User: What chemical problem does this site on bacterial cyclic pyranopterin monophosphate synthase pose for an antibody Fv?

Target: MSALTHFNADGQAHMVDVGGKTDSCRRAIASGQIAMLPATFALVQSGGHKKGDVLGIARLAAIMASKHTGTLIPLCHPLALTHVDVAFSLDPAHSTITCQVTAETVGKTGVEMEALTAVNIGLLTIYDMCKAVDRGMVIGQIRLLEKQGGKSGHWRADQIPAGEQTDASPLAG

Starting design: VH: EVQLVQSGAEVKKPGSSVKVSCKASGYTFTAYIMHWVRQAPGQSLEWIGYIIPANGDSDYNQKFKNRATLTVDNPTNTAYMELSSLRSEDTAFYYCVNLQPPLDYWGQGTLVTVSS VL: DIQLTQSPSTLSASVGDRVTITCRASESLKFVTTNQLTWFQQKPGKAPKLLMYAADKLQSGVPSRFSGSGSGTEFTLTISSLQPDDFATYYCQQKHGLSVSFGQGTKVEVK

Here is the predicted structure of the unmutated complex.
């Protein structure tokens, strides 16, 4: 009886056994933000960055990262993704760009980590493309917004019931 | 308080050059892009070009590409617009401006008059 | 270059009138989810003043009688009830790929 599933009865790391599960449709949405200087934002917003389409390259990087999640996050099962959608939104007033990734699969485990990894690498790619103009960009607000599928059903970040706030469970052995 | 303070009015002869300065204060000069815009009396606004103080990159409206030069001096927070081979139709108010909404700071304008 | 065409070029109106100014772009101004169109007001002898940005966002300090709408290539600035302070010239402006252009202007004058 462990709240943490990535440890076996002897307290050692393991990949969760999903071999007895049936395939189902799985979906997750994650988001994150990058804050930047107004000049940096203008370059991205206008599509005028000297090195080309920053958001186009970041989209590609996010999609590729979602596919590599099993090699980057040691205990995640490799997944065959059926869909990855990357959306950006721009806030001129605060010079921030939000990356939102929707990932989908038909399989035995969820796609939360694929969506989160894609957001992280998408934003990191924006940072890399713009760092010559702006070294002070801040990546943050990375979180899961929504998941669907499997036996756990539907979860959304903005709908946490009042009774689910718990004290830390003892885990030490 | 953000201010863009431009150099004073100039009267020039056809064929000469003019260099207008724009001194910025109240914000981090290298955090923004500087644009230059002109307006002949009674006419519409016309974009000349931009310069990025952070790295020195610039580009121009094709109309001005062979005659305009935009530069910056970061230690003094000053941008410059030089226009060469002046003609009478270059008579205009010249403005420095960031053109980055919601930011709305324009220089006060510099009248350049080109007459023989 | 993206060309902006405003209509009308001149508009005669009285205090209290609803005024509508149109700006048409030669190419779509939509980038991601934002229309990159800005509206300026200019009075004689003064630099332009920002009214609206992102097509429909009202600048801080601008009266709520001003509104903007439109998407893609066609945009509208509306003054719901014209006031004496609103007699001025209005310009639309775009910045796409850092390249900038302005509409030719619309002068709103006393009827």
């Amino acid at each position: 009886m462990s709240a943490l599933t990535h440890f076996n009865a002897d307290g050692q790391a393991h990949m969760v056994d999903v071999g007895g599960k049936t395939d189902s449709c799985r979906r997750a949405i994650a988001s994150g933000q990058i804050a930047m200087l107004p000049a940096t934002f203008a370059l991205v917003q206008s599509g005028g960055h000297k090195k080309g389409d920053v958001l186009g390259i970041a989209r590609l990087a996010a999609i590729m990262a979602s596919k590599h999640t099993g090699t980057l996050i040691p205990l995640c099962h490799p997944l065959a993704l059926t869909h990855v959608d990357v959306a950006f939104s721009l806030d001129p007033a605060h010079s921030t760009i939000t990356c939102q990734v929707t990932a989908e699969t038909v399989g035995k485990t969820g796609v939360e980590m694929e969506a989160l990894t894609a957001v992280n690498i998408g934003l990191l790619t924006i940072y890399d493309m713009c760092k010559a103009v702006d070294r002070g960009m801040v990546i943050g607000q990375i979180r899961l917004l929504e998941k669907q599928g499997g036996k756990s059903g539907h979860w959304r970040a903005d709908q946490i019931p009042a009774g689910e706030q718990t004290d830390a469970s003892p885990l030490a052995g | 308080e953000v201010q863009l303070v431009q150099s004073g009015a100039e009267v020039k002869k056809p064929g000469s050059s003019v260099k207008v300065s724009c001194k910025a204060s109240g914000y981090t000069f290298t955090a923004y892009i500087m644009h230059w815009v002109r307006q002949a009396p009674g006419q519409s606004l016309e974009w000349i070009g931009y310069i990025i103080p952070a790295n020195g990159d610039s580009d121009y409206n094709q109309k001005f590409k062979n005659r305009a030069t935009l530069t910056v001096d970061n230690p003094t927070n000053t941008a410059y617009m030089e226009l060469s081979s002046l003609r009478s139709e270059d008579t205009a108010f010249y403005y420095c401006v960031n053109l980055q909404p919601p930011l709305d700071y324009w220089g006060q304008g510099t009248l350049v008059t080109v007459s023989s | 270059d993206i060309q902006l065409t405003q209509s009308p070029s001149t508009l005669s109106a009285s205090v209290g009138d609803r005024v509508t100014i149109t700006c048409r772009a030669s190419e779509s101004l939509k980038f991601v989810t934002t229309n990159q169109l800005t509206w300026f007001q200019q009075k004689p002898g003064k630099a332009p003043k920002l009214l609206m940005y992102a097509a429909d966002k009202l600048q801080s300090g601008v009266p709520s009688r001003f509104s903007g709408s439109g998407s893609g290539t066609e945009f509208t600035l509306t003054i719901s009830s014209l006031q004496p302070d609103d007699f001025a010239t209005y310009y639309c402006q775009q910045k796409h790929g850092l390249s900038v252009s302005f509409g030719q202007g619309t002068k709103v004058e006393v009827k």

Model: The site spans a short helix, its flanking loops and a nearby strand. Nonpolar side chains lie among polar groups, so a binder must cover greasy surface without burying hydrogen-bond partners unpaired. All structures and outcomes here are computed, not measured in an assay. Numbering runs sequentially along each chain.

At the start, VH A31, Y32 and I33 meet target L37 to A39, at the beginning of the helix. VL L98 lies along that helix, while VL F31 and V32 reach between its far end and the strand carrying target F88 and L90.

User: What does L to Y at position 98 of VL do?

Model: The candidate ranks far lower than the starting design. In CDR-L3, leucine rests against target A42, L43 and S46, whereas tyrosine keeps only S46. A long, rigid ring probably fits this face of the helix less well than a compact branched chain. Leucine stays.

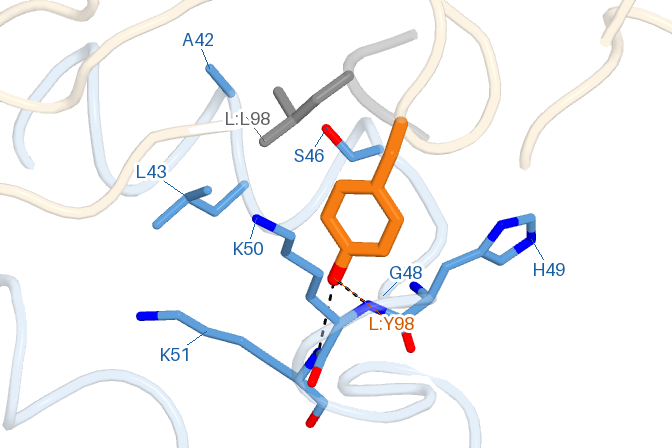
VL L98Y near target A42, L43 and S46, with the old side chain gray, the new one orange and target residues blue. Here and below, any dashes link polar atoms that lie close in one sampled model; the discussion ignores those that don't recur across predictions.

User: And L to F at position 103 of VH?

Model: The modelled interface improves, making this the best design so far. Neither residue at this CDR-H3 position touches the target consistently, so contacts do not explain the gain. Phenylalanine might support the loop from within the antibody.

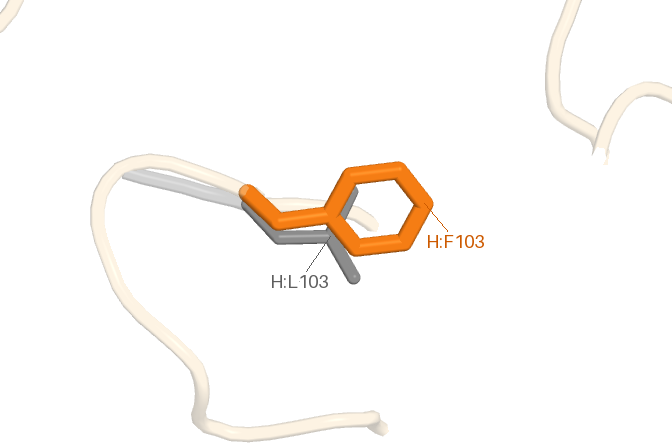
VH L103F, with no target residue near enough to draw.

User: How about two VH mutations, A to N at position 31 and N to D at position 55?

Model: This candidate ranks higher, and both are carried forward. In CDR-H1, VH N31 lies against target L37 and keeps alanine's backbone hydrogen bond with target A39. In CDR-H2, position 55 gives up a faint touch on target V133. Elsewhere, VH D57 gains a salt bridge with target K50, while VH I52 and VL L98 lose target L43. The charge pairing may help, but neither mutation can be credited separately.

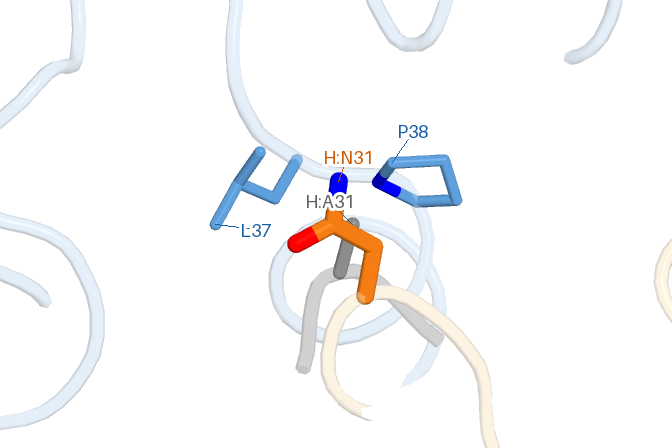
VH A31N beside target L37 and P38.

User: What follows from H to G at position 96 of VL?

Model: The ranking is essentially unchanged. This CDR-L3 position has no lasting target contact with either residue, so the imidazole appears to add little at the interface. The best design so far keeps histidine.

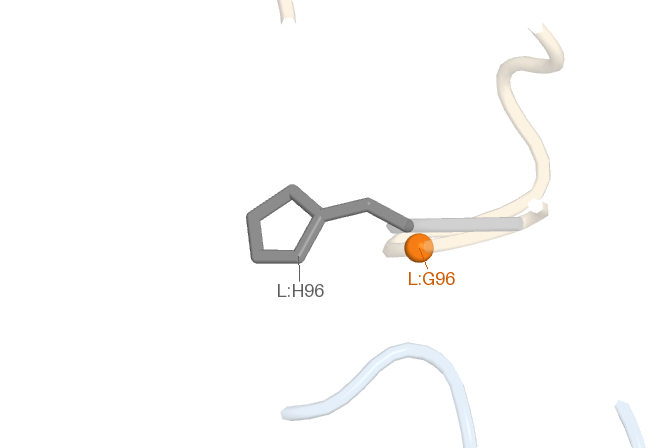
VL H96G, with no target residue within drawing range.

User: What about Q to F at position 100 of VH?

Model: The modelled interface deteriorates. Glutamine in CDR-H3 touches target P38 and hydrogen-bonds to its backbone. Phenylalanine contacts target P38 and F41 but cannot make that bond. The added nonpolar contact apparently fails to repay the lost polar one, so glutamine remains.

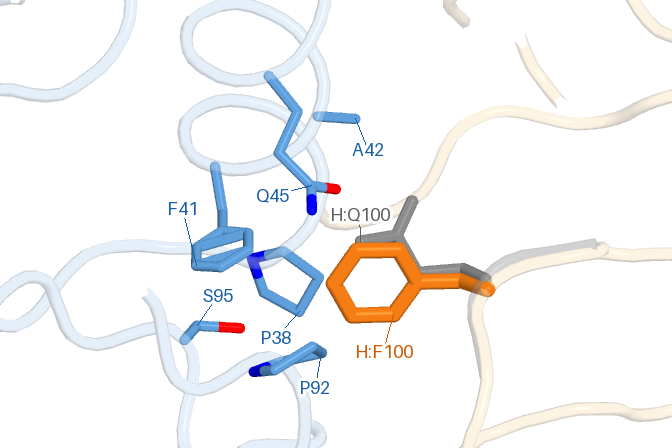
VH Q100F among target P38, F41, A42 and Q45.

User: Suppose N to L at position 31 of VH comes with T to M at position 34 of VL?

Model: The pair ranks lower than the best design so far and is dropped. VH L31 retains the contacts with target L37 and A39 and adds P38. In CDR-L1, threonine only grazes target L90, while methionine rests on L90 and P92. VL Q36 also gains a hydrogen bond to the backbone of target Q45. These gains do not explain the decline, and this candidate cannot separate the two mutations.

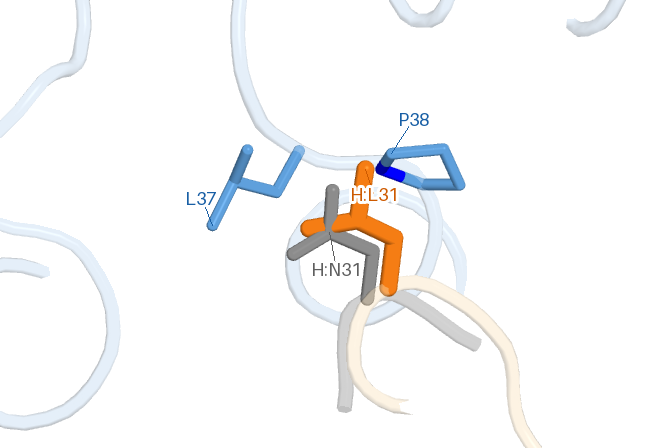
VH N31L next to target L37 and P38.

User: And F to M at position 31 with T to A at position 34, both in VL?

Model: This one also ranks lower, and neither mutation is kept. VL F31 spans target V44, Q45, G47, L55 and L90, but methionine reaches only G47. Alanine loses threonine's slight contact with target L90. VL V32 shifts from target L90 to L55, and VL G97 gains a backbone hydrogen bond with target S46 as VH Y50 loses its bond to target K50. Losing the ring's broad coverage is a plausible cause, though it is not isolated.

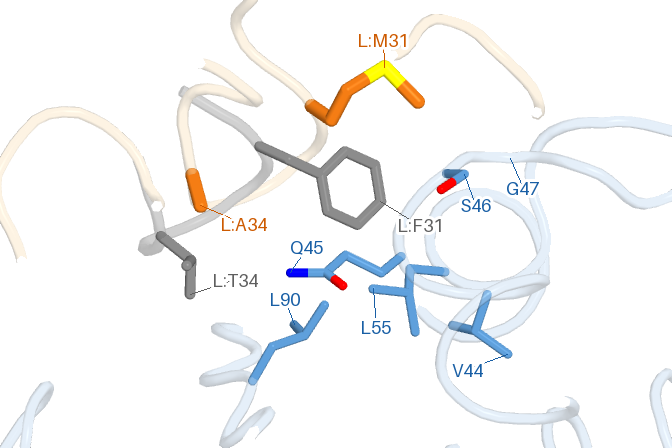
VL F31M and T34A around target V44, Q45, G47, L55 and L90.

User: What happens in VH with Y to N at position 32 plus Q to F at position 100?

Model: The candidate ranks far lower and is discarded. Its placement on the target is too uncertain to describe new contacts. Both original residues touch target P38, so the pair may strip away an aromatic contact and a hydrogen bond at the same spot. The VH 100 mutation is already unfavorable alone, and the share due to VH 32 is unclear.

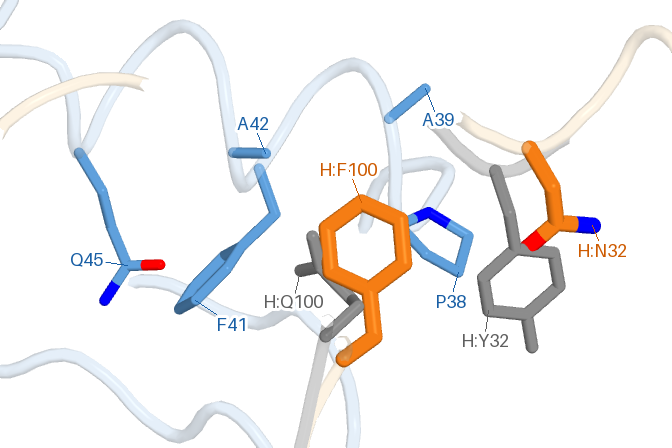
VH Y32N and Q100F laid onto the earlier design's pose, near target P38, A39 and F41.

User: Does K to E at position 57 of VL matter?

Model: The modelled interface is about the same, and lysine stays. Neither side chain at this CDR-L2 position holds a target contact, which probably explains why reversing the charge does so little.

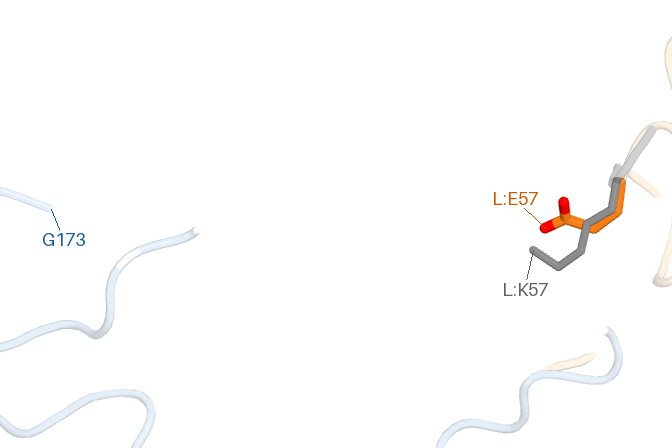
VL K57E with target G173.

User: What about T to L at position 34 of VL?

Model: It ranks higher and becomes the best design so far. Where threonine just brushes target L90, leucine settles against Q45, L90 and P92. VL Q36 now hydrogen-bonds to both the side chain and backbone of target Q45, and VH Q100 leaves target P38 to bond with Q45 too. Leucine seems to fill spare room between helix and strand, perhaps organizing those glutamines. Methionine also reaches this patch, but its accompanying mutation prevents a fair comparison.

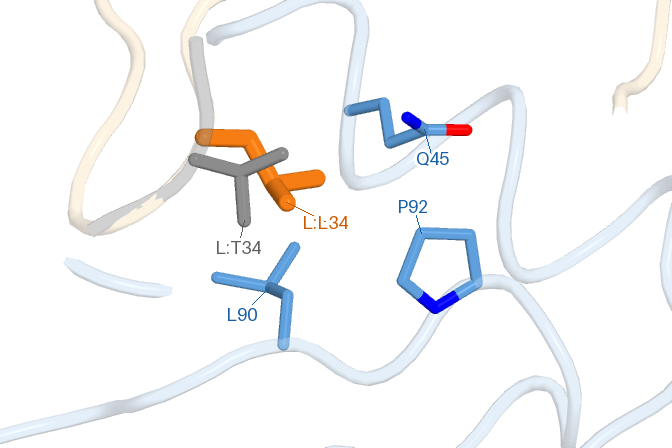
VL T34L with target Q45, L90 and P92.

User: How does Y to D at position 50 of VH fare with F to H at position 31 of VL?

Model: The modelled interface deteriorates, so both are left behind. VH Y50 in CDR-H2 hydrogen-bonds to target K50, while the shorter aspartate makes no stable contact despite its complementary charge. VL H31 keeps target Q45 and G47 and bonds to the V44 backbone, but loses L55 and L90. VH Q100 returns from target Q45 to P38, and VL L98 trades target A42 for H49. A smaller, polar ring may suit the leucines poorly, though either mutation could be responsible.

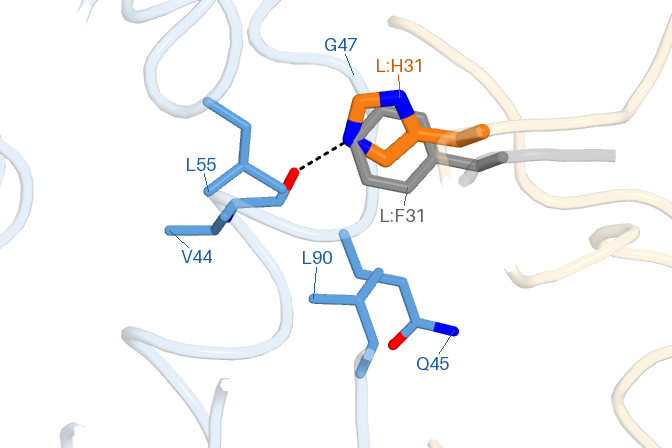
VL F31H amid target V44, Q45, G47, L55 and L90.

User: And Y to F at position 50 of VH, alone?

Model: The ranking holds roughly level, and tyrosine is retained. The hydrogen bond with target K50 disappears, but the ring lies against that lysine. This suggests that the hydroxyl is dispensable when an aromatic ring remains.

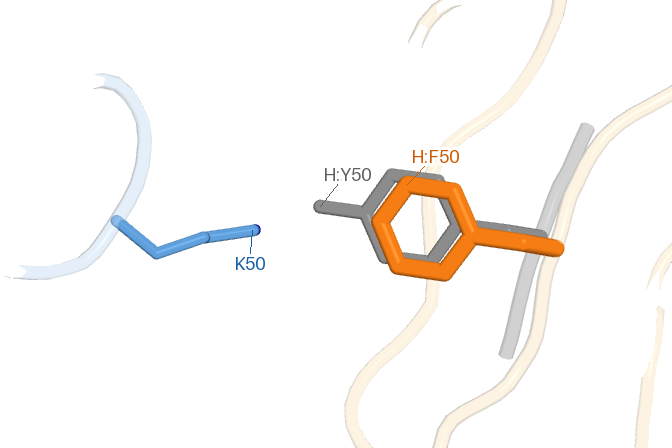
VH Y50F beside target K50.

User: What do F to G at position 31 and T to K at position 33 do in VL?

Model: Together they rank lower and are not adopted. Glycine loses all of phenylalanine's contacts. VL T33 touches target S89 and hydrogen-bonds to the L90 backbone, and lysine does neither. VL V32 also loses target F88, VL Q36 loses its bond to the target Q45 backbone, and VH Q100 moves back to target P38. CDR-L1 appears to loosen its hold on both helix and strand, with the cost of each mutation unresolved.

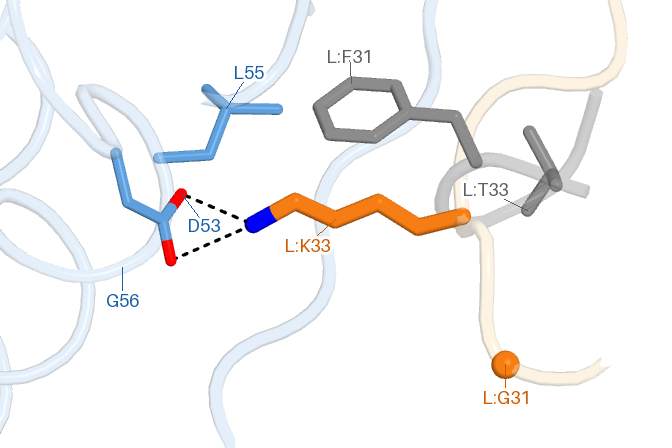
VL F31G and T33K, with the old binder laid onto the new pose, near target D53, L55 and G56.

User: What about N to L at position 31 of VH by itself?

Model: That candidate ranks lower, so asparagine stays. Both residues touch target L37 and make the backbone bond with A39, leaving no direct explanation. Elsewhere, VH Q100 swaps target Q45 for P38, and VH P102 picks up target P92. The result suggests that this mutation could account for the decline when it is paired with methionine at VL 34.

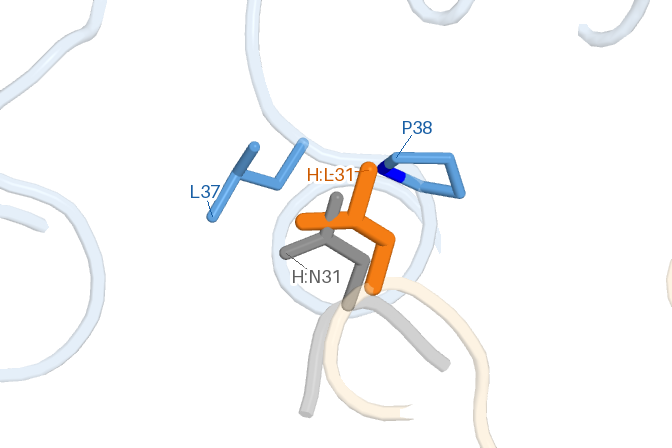
VH N31L alongside target L37 and P38.

User: Which design is best overall, and what does this target want?

Model: The best carries VH A31N, N55D and L103F with VL T34L. It ranks far higher than the start, and its interface is predicted with confidence.

Final design: VH: EVQLVQSGAEVKKPGSSVKVSCKASGYTFTNYIMHWVRQAPGQSLEWIGYIIPADGDSDYNQKFKNRATLTVDNPTNTAYMELSSLRSEDTAFYYCVNLQPPFDYWGQGTLVTVSS VL: DIQLTQSPSTLSASVGDRVTITCRASESLKFVTLNQLTWFQQKPGKAPKLLMYAADKLQSGVPSRFSGSGSGTEFTLTISSLQPDDFATYYCQQKHGLSVSFGQGTKVEVK

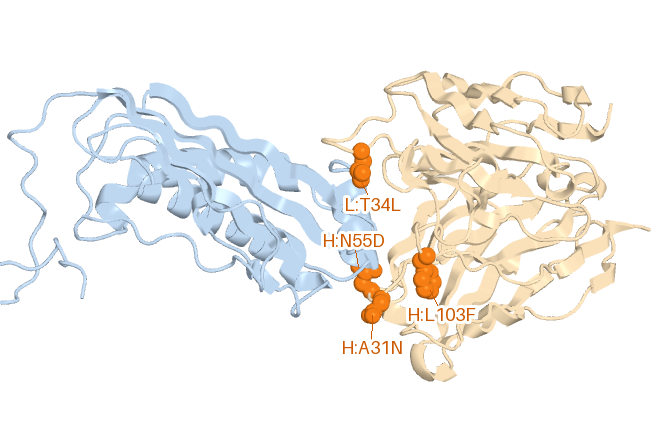
The whole final complex, with the target pale blue, the binder pale orange and side chains that differ from the start as orange spheres.

The predictions favor nonpolar coverage between the target's helix and strand: phenylalanine at VL 31 reaching target L55 and L90, valine at VL 32 on F88, and leucine at VL 34 on L90 and P92. Around these, they favor well-placed polar partners, with VL T33 bonding to the target L90 backbone and glutamines at VL 36 and VH 100 meeting target Q45. Target K50 is served by the acidic VH D57 and either tyrosine or phenylalanine at VH 50. VH N31 and Y32 cover the start of the helix, and phenylalanine is preferred at VH 103 without a direct contact. Some of these preferences rest on paired mutations or modelled contacts alone.

The predictions argue against tyrosine at VL 98, phenylalanine at VH 100 and leucine at VH 31, and, less directly, against giving up the phenyl ring at VL 31. Added hydrophobic bulk is favored where it fills open space and preserves the neighboring hydrogen bonds.